User: A phenylalanine on a helix of the target stands out at this site, beside a β-strand bearing tyrosines. The target is a BamE domain-containing outer membrane protein assembly factor from Pseudomonadota, and the binder is an 88-residue minibinder.

Target: MKKVCITGLICLLQACANVGKTFESGNIFQIESGKTTREQVQQLFGPPWRRGLENGLVTWTYAHYQYSAFNPLRSEDLFIKFDDNGVVKSYTYNTSEDSLPHRSE

Starting binder: SFSFNKFFKEVIKIIREKGEEEALKYIAKEFLKNFEISKDLLNAILESIAEAMEEIKKLSEEEAIKRLQKIMLETTKKEGGRFTVKNQ

Here is the predicted structure of the unmutated complex.
Amino acid sequence: MKKVCITGLICLLQACANVGKTFESGNIFQIESGKTTREQVQQLFGPPWRRGLENGLVTWTYAHYQYSAFNPLRSEDLFIKFDDNGVVKSYTYNTSEDSLPHRSE
Amino acid sequence: SFSFNKFFKEVIKIIREKGEEEALKYIAKEFLKNFEISKDLLNAILESIAEAMEEIKKLSEEEAIKRLQKIMLETTKKEGGRFTVKNQ
């Protein structure tokens, strides 16, 4: 029972839940605001996890969240806003240990 | 429009011509100009670059750019923060 319980606990600690899909975050350094097209973004990161609109402009979101029962939610996301010509207007890279605002410490 | 490649090339030029202190001042100025970024994340990135400065000085331009990119990405992941790159 002890050995089986310890082995089972170790397996549970290695089990992670994933939401979204991993993306190559190092490719953010290849984005040039005002130049990189939506097609080029798709070549860099693949299809977006979510598509949206903000003030009538197309937005794409890449997101991957990972957590286990004992650790805070880990998140990584890239939010890209395109102009009317399908060119990157701005982008935000965000990582967090949870999906809520951080407490100071 | 902001380009990390052009930005890091300028950083490396400043390191070679004016030294570490002037390069770190330039990085802080450009990040505040072109990014929405927290003070804590900015300071962590600057500290990490400073710690790697002797290594960066020995690298080719291409290798130094890749090292600076790696430092910025890894520091952001470690600190758990965000930055927004704005079109200028």

How do they meet?

Reply: All structures here are computed, and every verdict on binding comes from a prediction, not a measurement. That phenylalanine is the target's F29, surrounded by binder F4, F8, Q69, M72 and L73. Binder G81, F83, V85 and N87 pair through their backbones with target T95, Y93, Y91 and K89, extending the sheet. Each trial changes the reference, meaning the best binder so far.

User: What does F2M+F4R do?

Reply: It is predicted to bind far worse, with no reliable placement on the target. In the reference, F2 only grazes the target, while F4, in the first helix, rests against target F29. Putting a charge into that nonpolar contact is the likelier problem, though the pair cannot be separated.

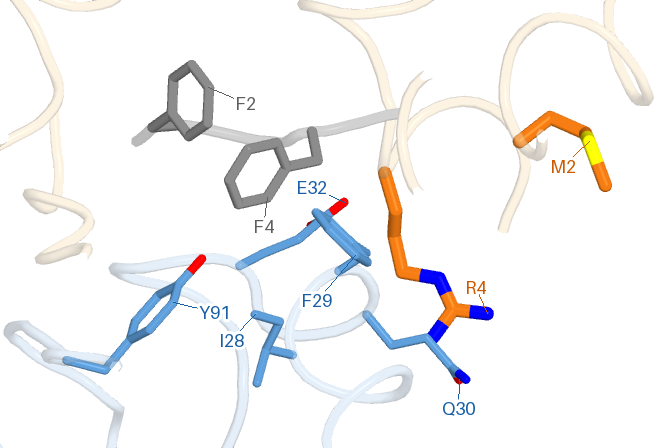
F2M+F4R laid onto the reference pose near target I28, F29, E32 and Y91, with old side chains gray, new ones orange and target residues blue. These views use one predicted model apiece and draw its polar contacts as dashes; the text goes by what most predictions agree on, which may be fewer bonds.

User: And K70E?

Reply: This substitution outperforms the start in silico and becomes the reference. Position 70, in the fourth helix, makes no stable target contact as lysine or glutamate, and binder S1 even loses its hydrogen bond to target S33. The contacts do not explain the gain.

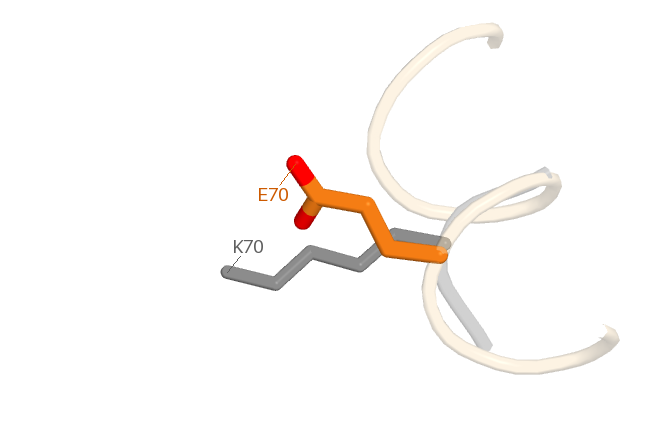
K70E, with no target residue close enough to draw.

User: How does T76P+R82K fare?

Reply: Predicted binding is much worse. T76, in the fourth helix, lies against target Y93, whereas proline shifts to target T95. Lysine at strand position 82 keeps arginine's contacts with target T92 and N94 but not E105. Binder K77 also loses its hydrogen bond to target S25. Proline lacks the backbone NH a helix needs, so distortion is a plausible cause.

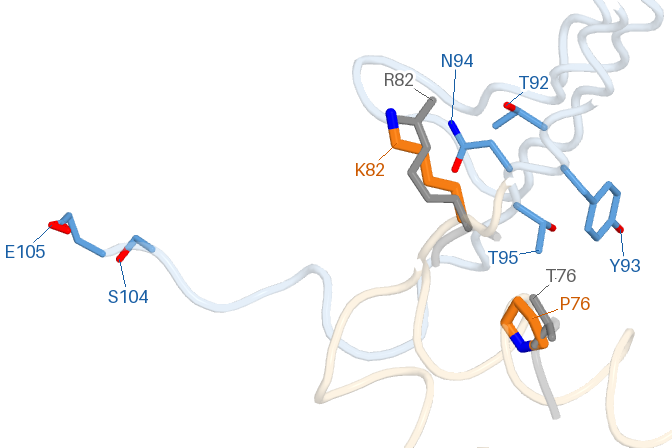
T76P+R82K beside target T92, Y93, N94, T95 and E105.

User: What about F2M+F4Y?

Reply: The pair underperforms in silico. Tyrosine stays against target F29 and adds a hydrogen bond to target Y91, but M2 lacks the backbone bond F2 makes to target S33, and binder S3 leaves target E32. The new bond may not offset a looser N-terminus.

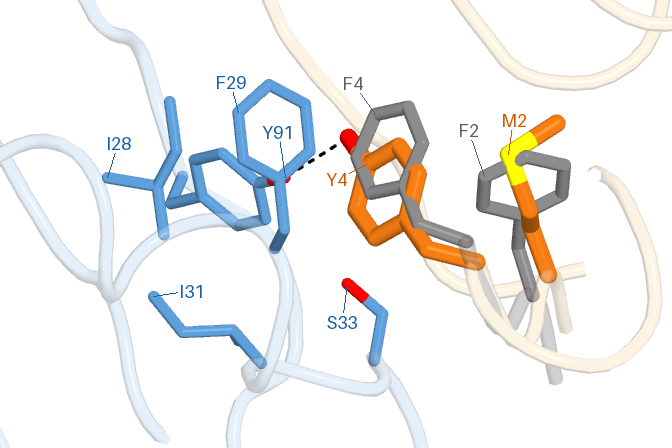
F2M+F4Y near target F29, I31, S33 and Y91.

User: What happens with S1E+F2M?

Reply: It is predicted to bind worse. Glutamate, like serine, only brushes target S33 and K35, forming no salt bridge with the lysine. M2 still has a backbone bond to target S33, so the contacts offer no clear reason.

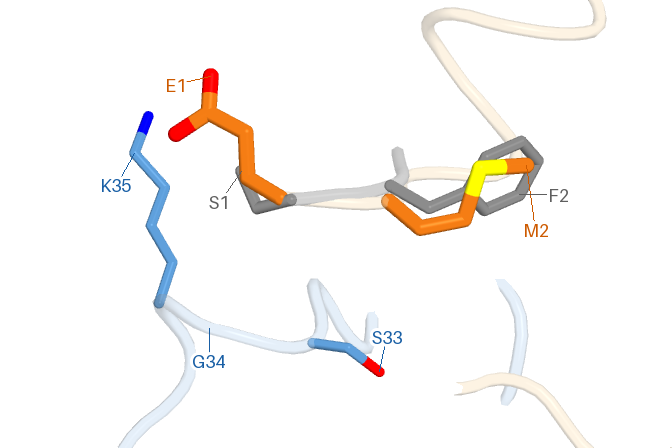
S1E+F2M beside target S33, G34 and K35.

User: How about T76V+G80N?

Reply: The pair is predicted to bind better and is carried forward. Valine keeps threonine's contact with target Y93, and its backbone bonds to target T95. In the loop before the binder's strand, G80 hardly reaches T95, whereas asparagine settles against target S96. A methyl replacing a hydroxyl may suit the tyrosine ring, and asparagine extends the interface. Either could account for the gain.

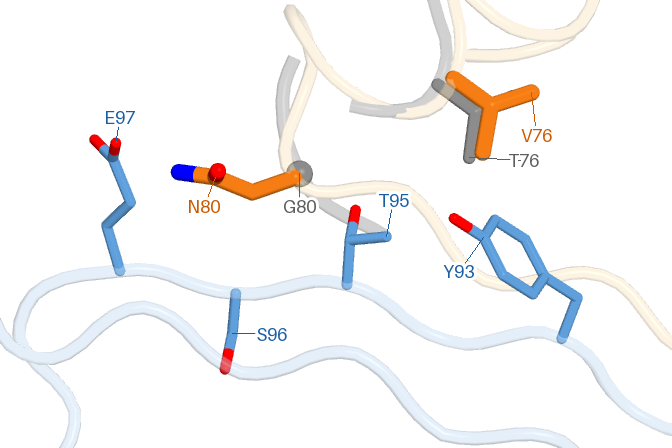
T76V+G80N with target Y93, T95, S96 and E97.

User: What comes of G81N+F83Q?

Reply: It underperforms drastically in silico, and no dependable complex emerges. In the reference, G81 pairs with the backbone of target T95, while F83 pairs with target Y93 and lies against it. Glycine's flexibility may let the chain turn into the strand, and glutamine is a poor stand-in for an aromatic ring. Either loss could undo the pairing.

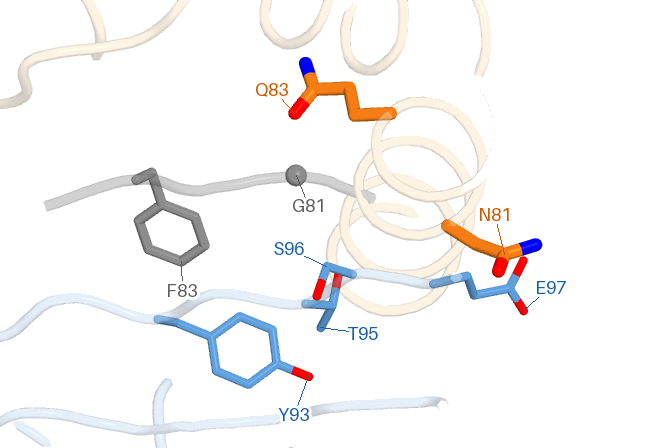
G81N+F83Q laid onto the reference pose near target Y93, T95, S96 and E97.

User: And Q69I+V85T?

Reply: Predicted binding worsens. Isoleucine touches target F29 as glutamine does. T85 keeps valine's pairing and packing with target Y91 and adds a hydrogen bond to its backbone. However, the backbone bonds from binder N87 to target K89 and binder F2 to target S33 disappear, suggesting that this end of the interface loosens.

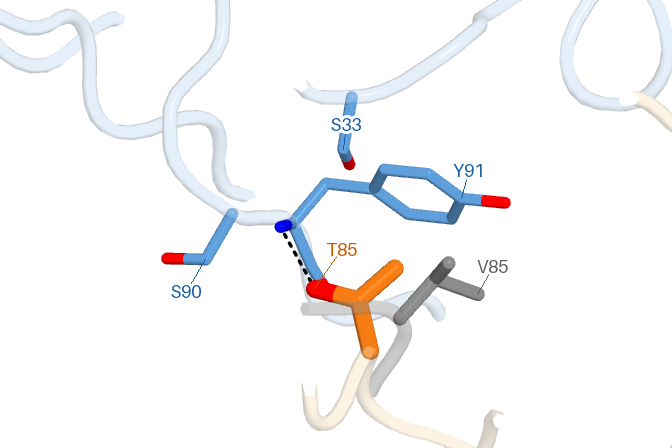
V85T beside target S33, S90 and Y91.

User: What does F8L do?

Reply: It is predicted to bind worse. F8, in the first helix, reaches target F29, while leucine makes no lasting target contact. Binder F2 also loses its backbone bond to target S33. These losses accompany the decline without establishing its cause.

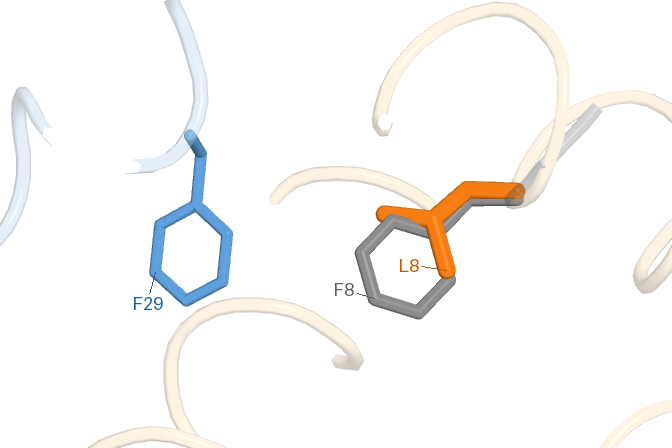
F8L near target F29.

User: How does F2H compare?

Reply: Predicted binding is about the same, so the reference stays. Histidine, like phenylalanine, bonds to target S33 through its backbone. That needs no particular side chain, which may explain why a more polar ring is tolerated.

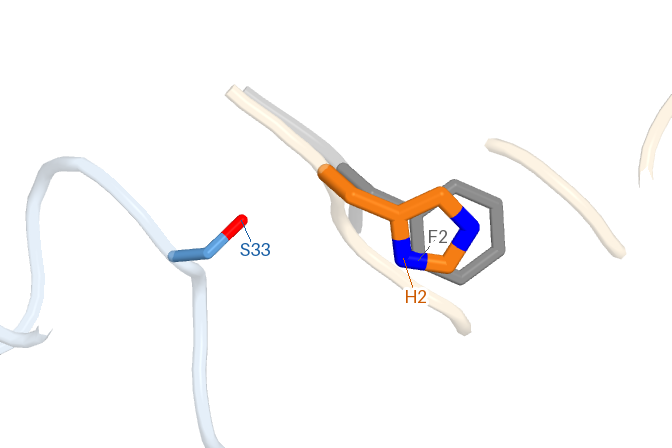
F2H beside target S33.

User: What about M72L+T84H?

Reply: This pair is predicted to bind far worse. Leucine keeps methionine's contact with target F29. H84 keeps threonine's hydrogen bond and packing with target T92 and adds a bond to the backbone of target Y91. Yet the backbone bonds from binder N87 to target K89 and binder F2 to target S33 are lost. Threonine favors strands, and leucine is less pliable than methionine, so either change might disturb the fit.

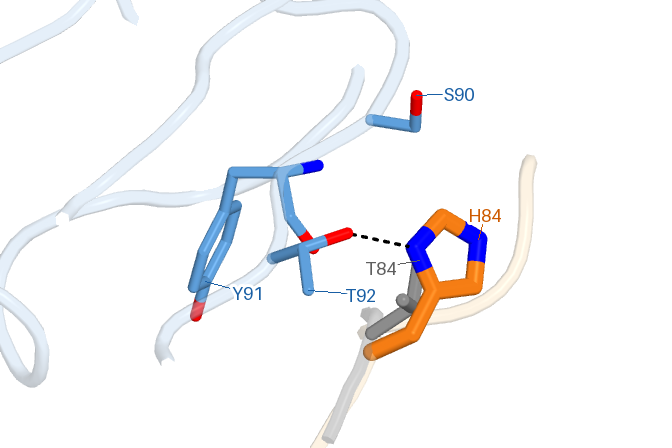
T84H with target S90, Y91 and T92.

User: And G81H+V85W?

Reply: In silico it underperforms severely, with no trustworthy binding arrangement. The reference uses G81 to pair with target T95, and V85 to pair with and pack against target Y91. Much larger side chains at both places may keep the backbones apart.

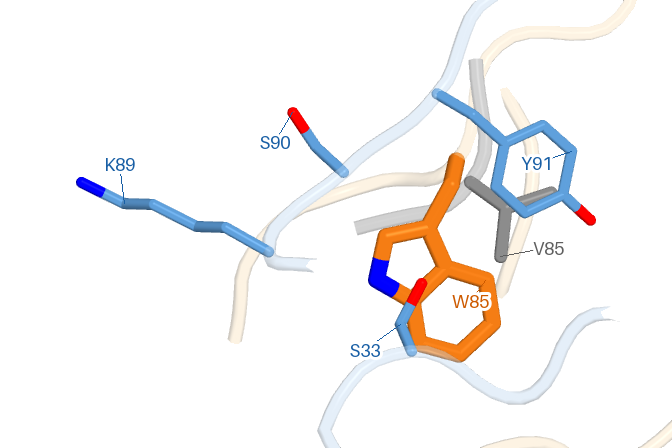
V85W near target S33, K89, S90 and Y91.

User: What happens with A28S+L32K?

Reply: It outperforms the reference in silico and replaces it. Both positions lie in the binder's second helix, without stable target contact before or after. Binder S1 gains a contact with target K35, but that hardly explains the result. The more polar side chains may act indirectly, through the binder's fold.

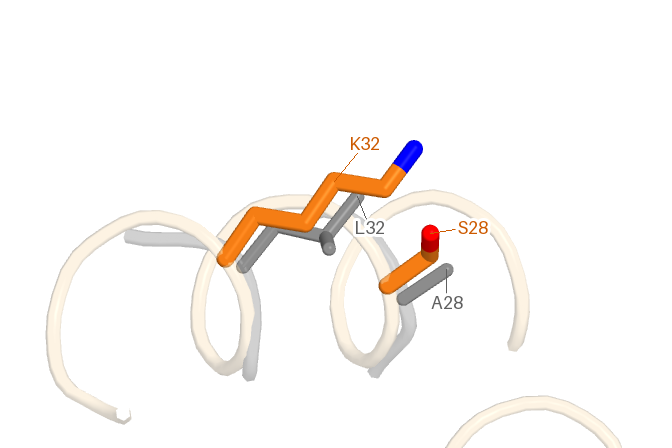
A28S+L32K, with no target residue close enough to draw.

User: How does V76Y+G81L fare?

Reply: Predicted binding is far worse, and the binder's placement becomes uncertain. In the reference, V76 rests on target Y93 and G81 pairs with target T95, so the added bulk could crowd the junction of helix and strand. Every variant replacing G81 loses a reliable pose, which implicates the glycine, though each carries another substitution.

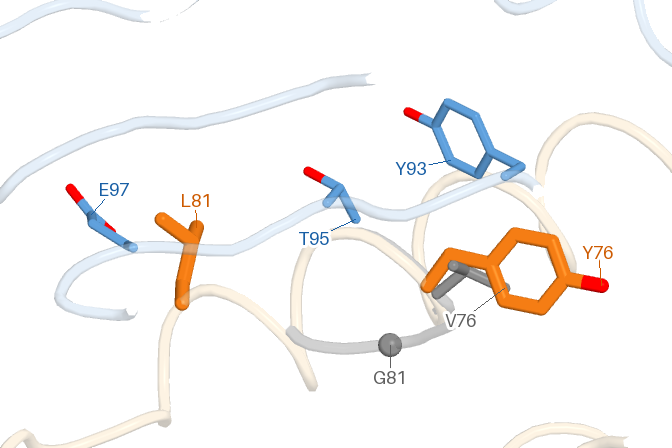
V76Y+G81L laid onto the reference pose near target Y93, T95 and E97.

User: And N5R?

Reply: It performs on a par with the reference in silico and is not kept. Both side chains at this first-helix position only skim target F29, so the added charge seems to find no partner. Binder N87 stops packing against target K89, without evident cost.

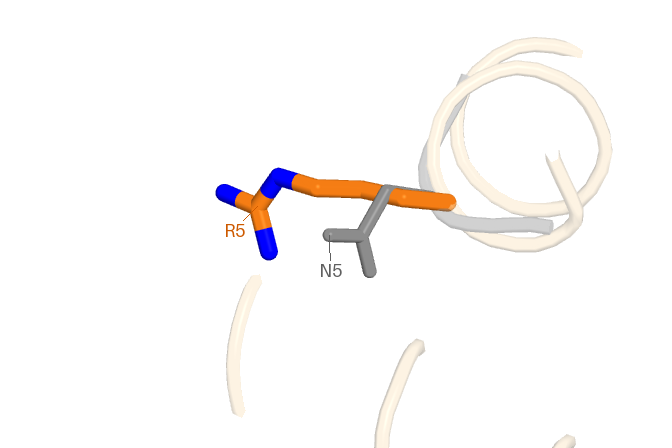
N5R, with no target residue close enough to draw.

User: What does F8Q do?

Reply: Predicted binding is essentially unchanged, and the reference stays. Glutamine only grazes target F29, where phenylalanine packs against it. The ring contact therefore looks dispensable here, and losing it is an insufficient explanation for F8L. The contacts leave that difference unresolved.

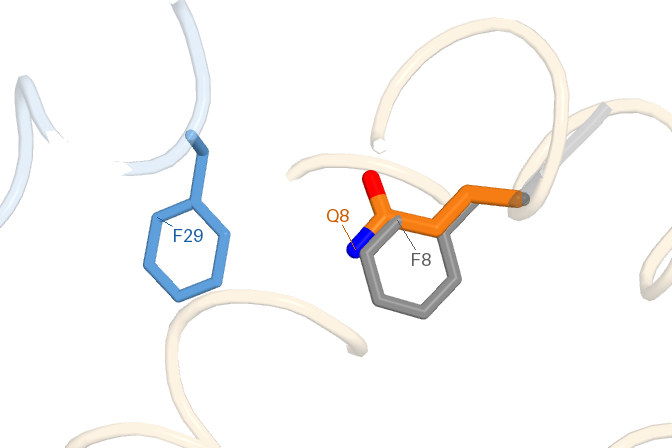
F8Q near target F29.

User: What about R82H?

Reply: It is predicted to bind worse. Arginine lies across target T92 and N94, while histidine reaches only N94. Length probably helps span these neighbors on the same face of the strand. Lysine also reaches both, but its pairing with T76P obscures its own effect.

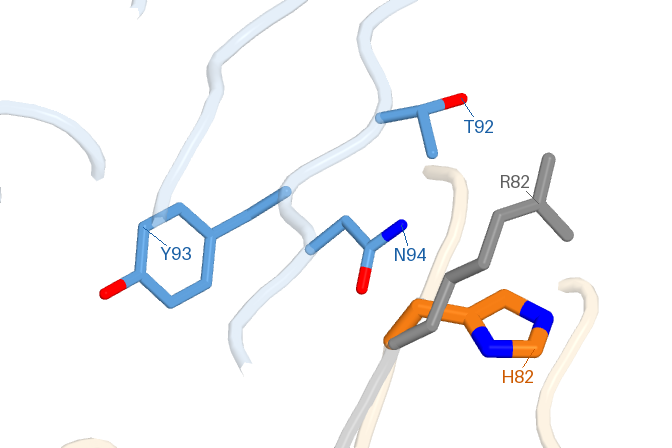
R82H beside target T92, Y93 and N94.

User: How does F2M+V85I do?

Reply: It underperforms in silico. Isoleucine preserves valine's pairing and packing with target Y91, but M2 loses the backbone bonding to target S33. Binder S1 trades its contact with target K35 for a bond to S33, and binder N87 stops packing on target K89. F2M is a suspect, since every variant carrying it is predicted to bind worse, but it never appears alone.

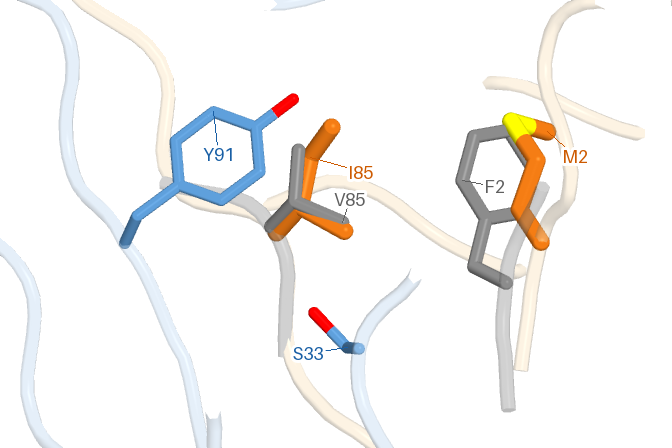
F2M+V85I near target S33 and Y91.

User: Which design comes out best?

Reply: The one carrying A28S+L32K+K70E+T76V+G80N, which is predicted to bind far better than the start and has a confidently modelled interface. There, binder N80 also hydrogen-bonds to the backbone of target E97.

Final binder: SFSFNKFFKEVIKIIREKGEEEALKYISKEFKKNFEISKDLLNAILESIAEAMEEIKKLSEEEAIKRLQEIMLETVKKENGRFTVKNQ

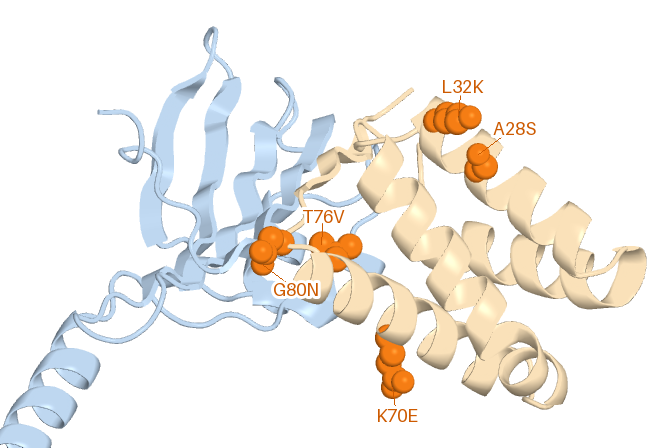
The whole final complex, with the target pale blue, the binder pale orange and side chains that differ from the start as orange spheres.

User: What does this target want from a binder?

Reply: The predictions favor a strand paired along target K89 to T95. On the binder, that means glycine at 81, a long arginine at 82, phenylalanine at 83 against target Y93, and compact threonine and valine at 84 and 85, with N87 completing the pairing. Nearby, they favor valine at 76 together with asparagine at 80, and retain K77, which bonds to target S25 and forms a salt bridge with target E76.

Around target F29, they favor a largely nonpolar cover from binder F4, M72 and L73. Binder position 8 accepts glutamine but fares worse with leucine, and position 2 accepts phenylalanine or histidine, with its backbone bonded to target S33. Away from the interface, they favor binder E70 and the S28 and K32 pair, for unclear reasons.

Judging mostly from paired substitutions, the predictions argue against replacing binder G81, putting proline at 76, charge at 4 or methionine at 2, and adding bulk at 76, 84 or 85. They also give little reason to chase an extra hydrogen bond when existing backbone pairing is lost along the way.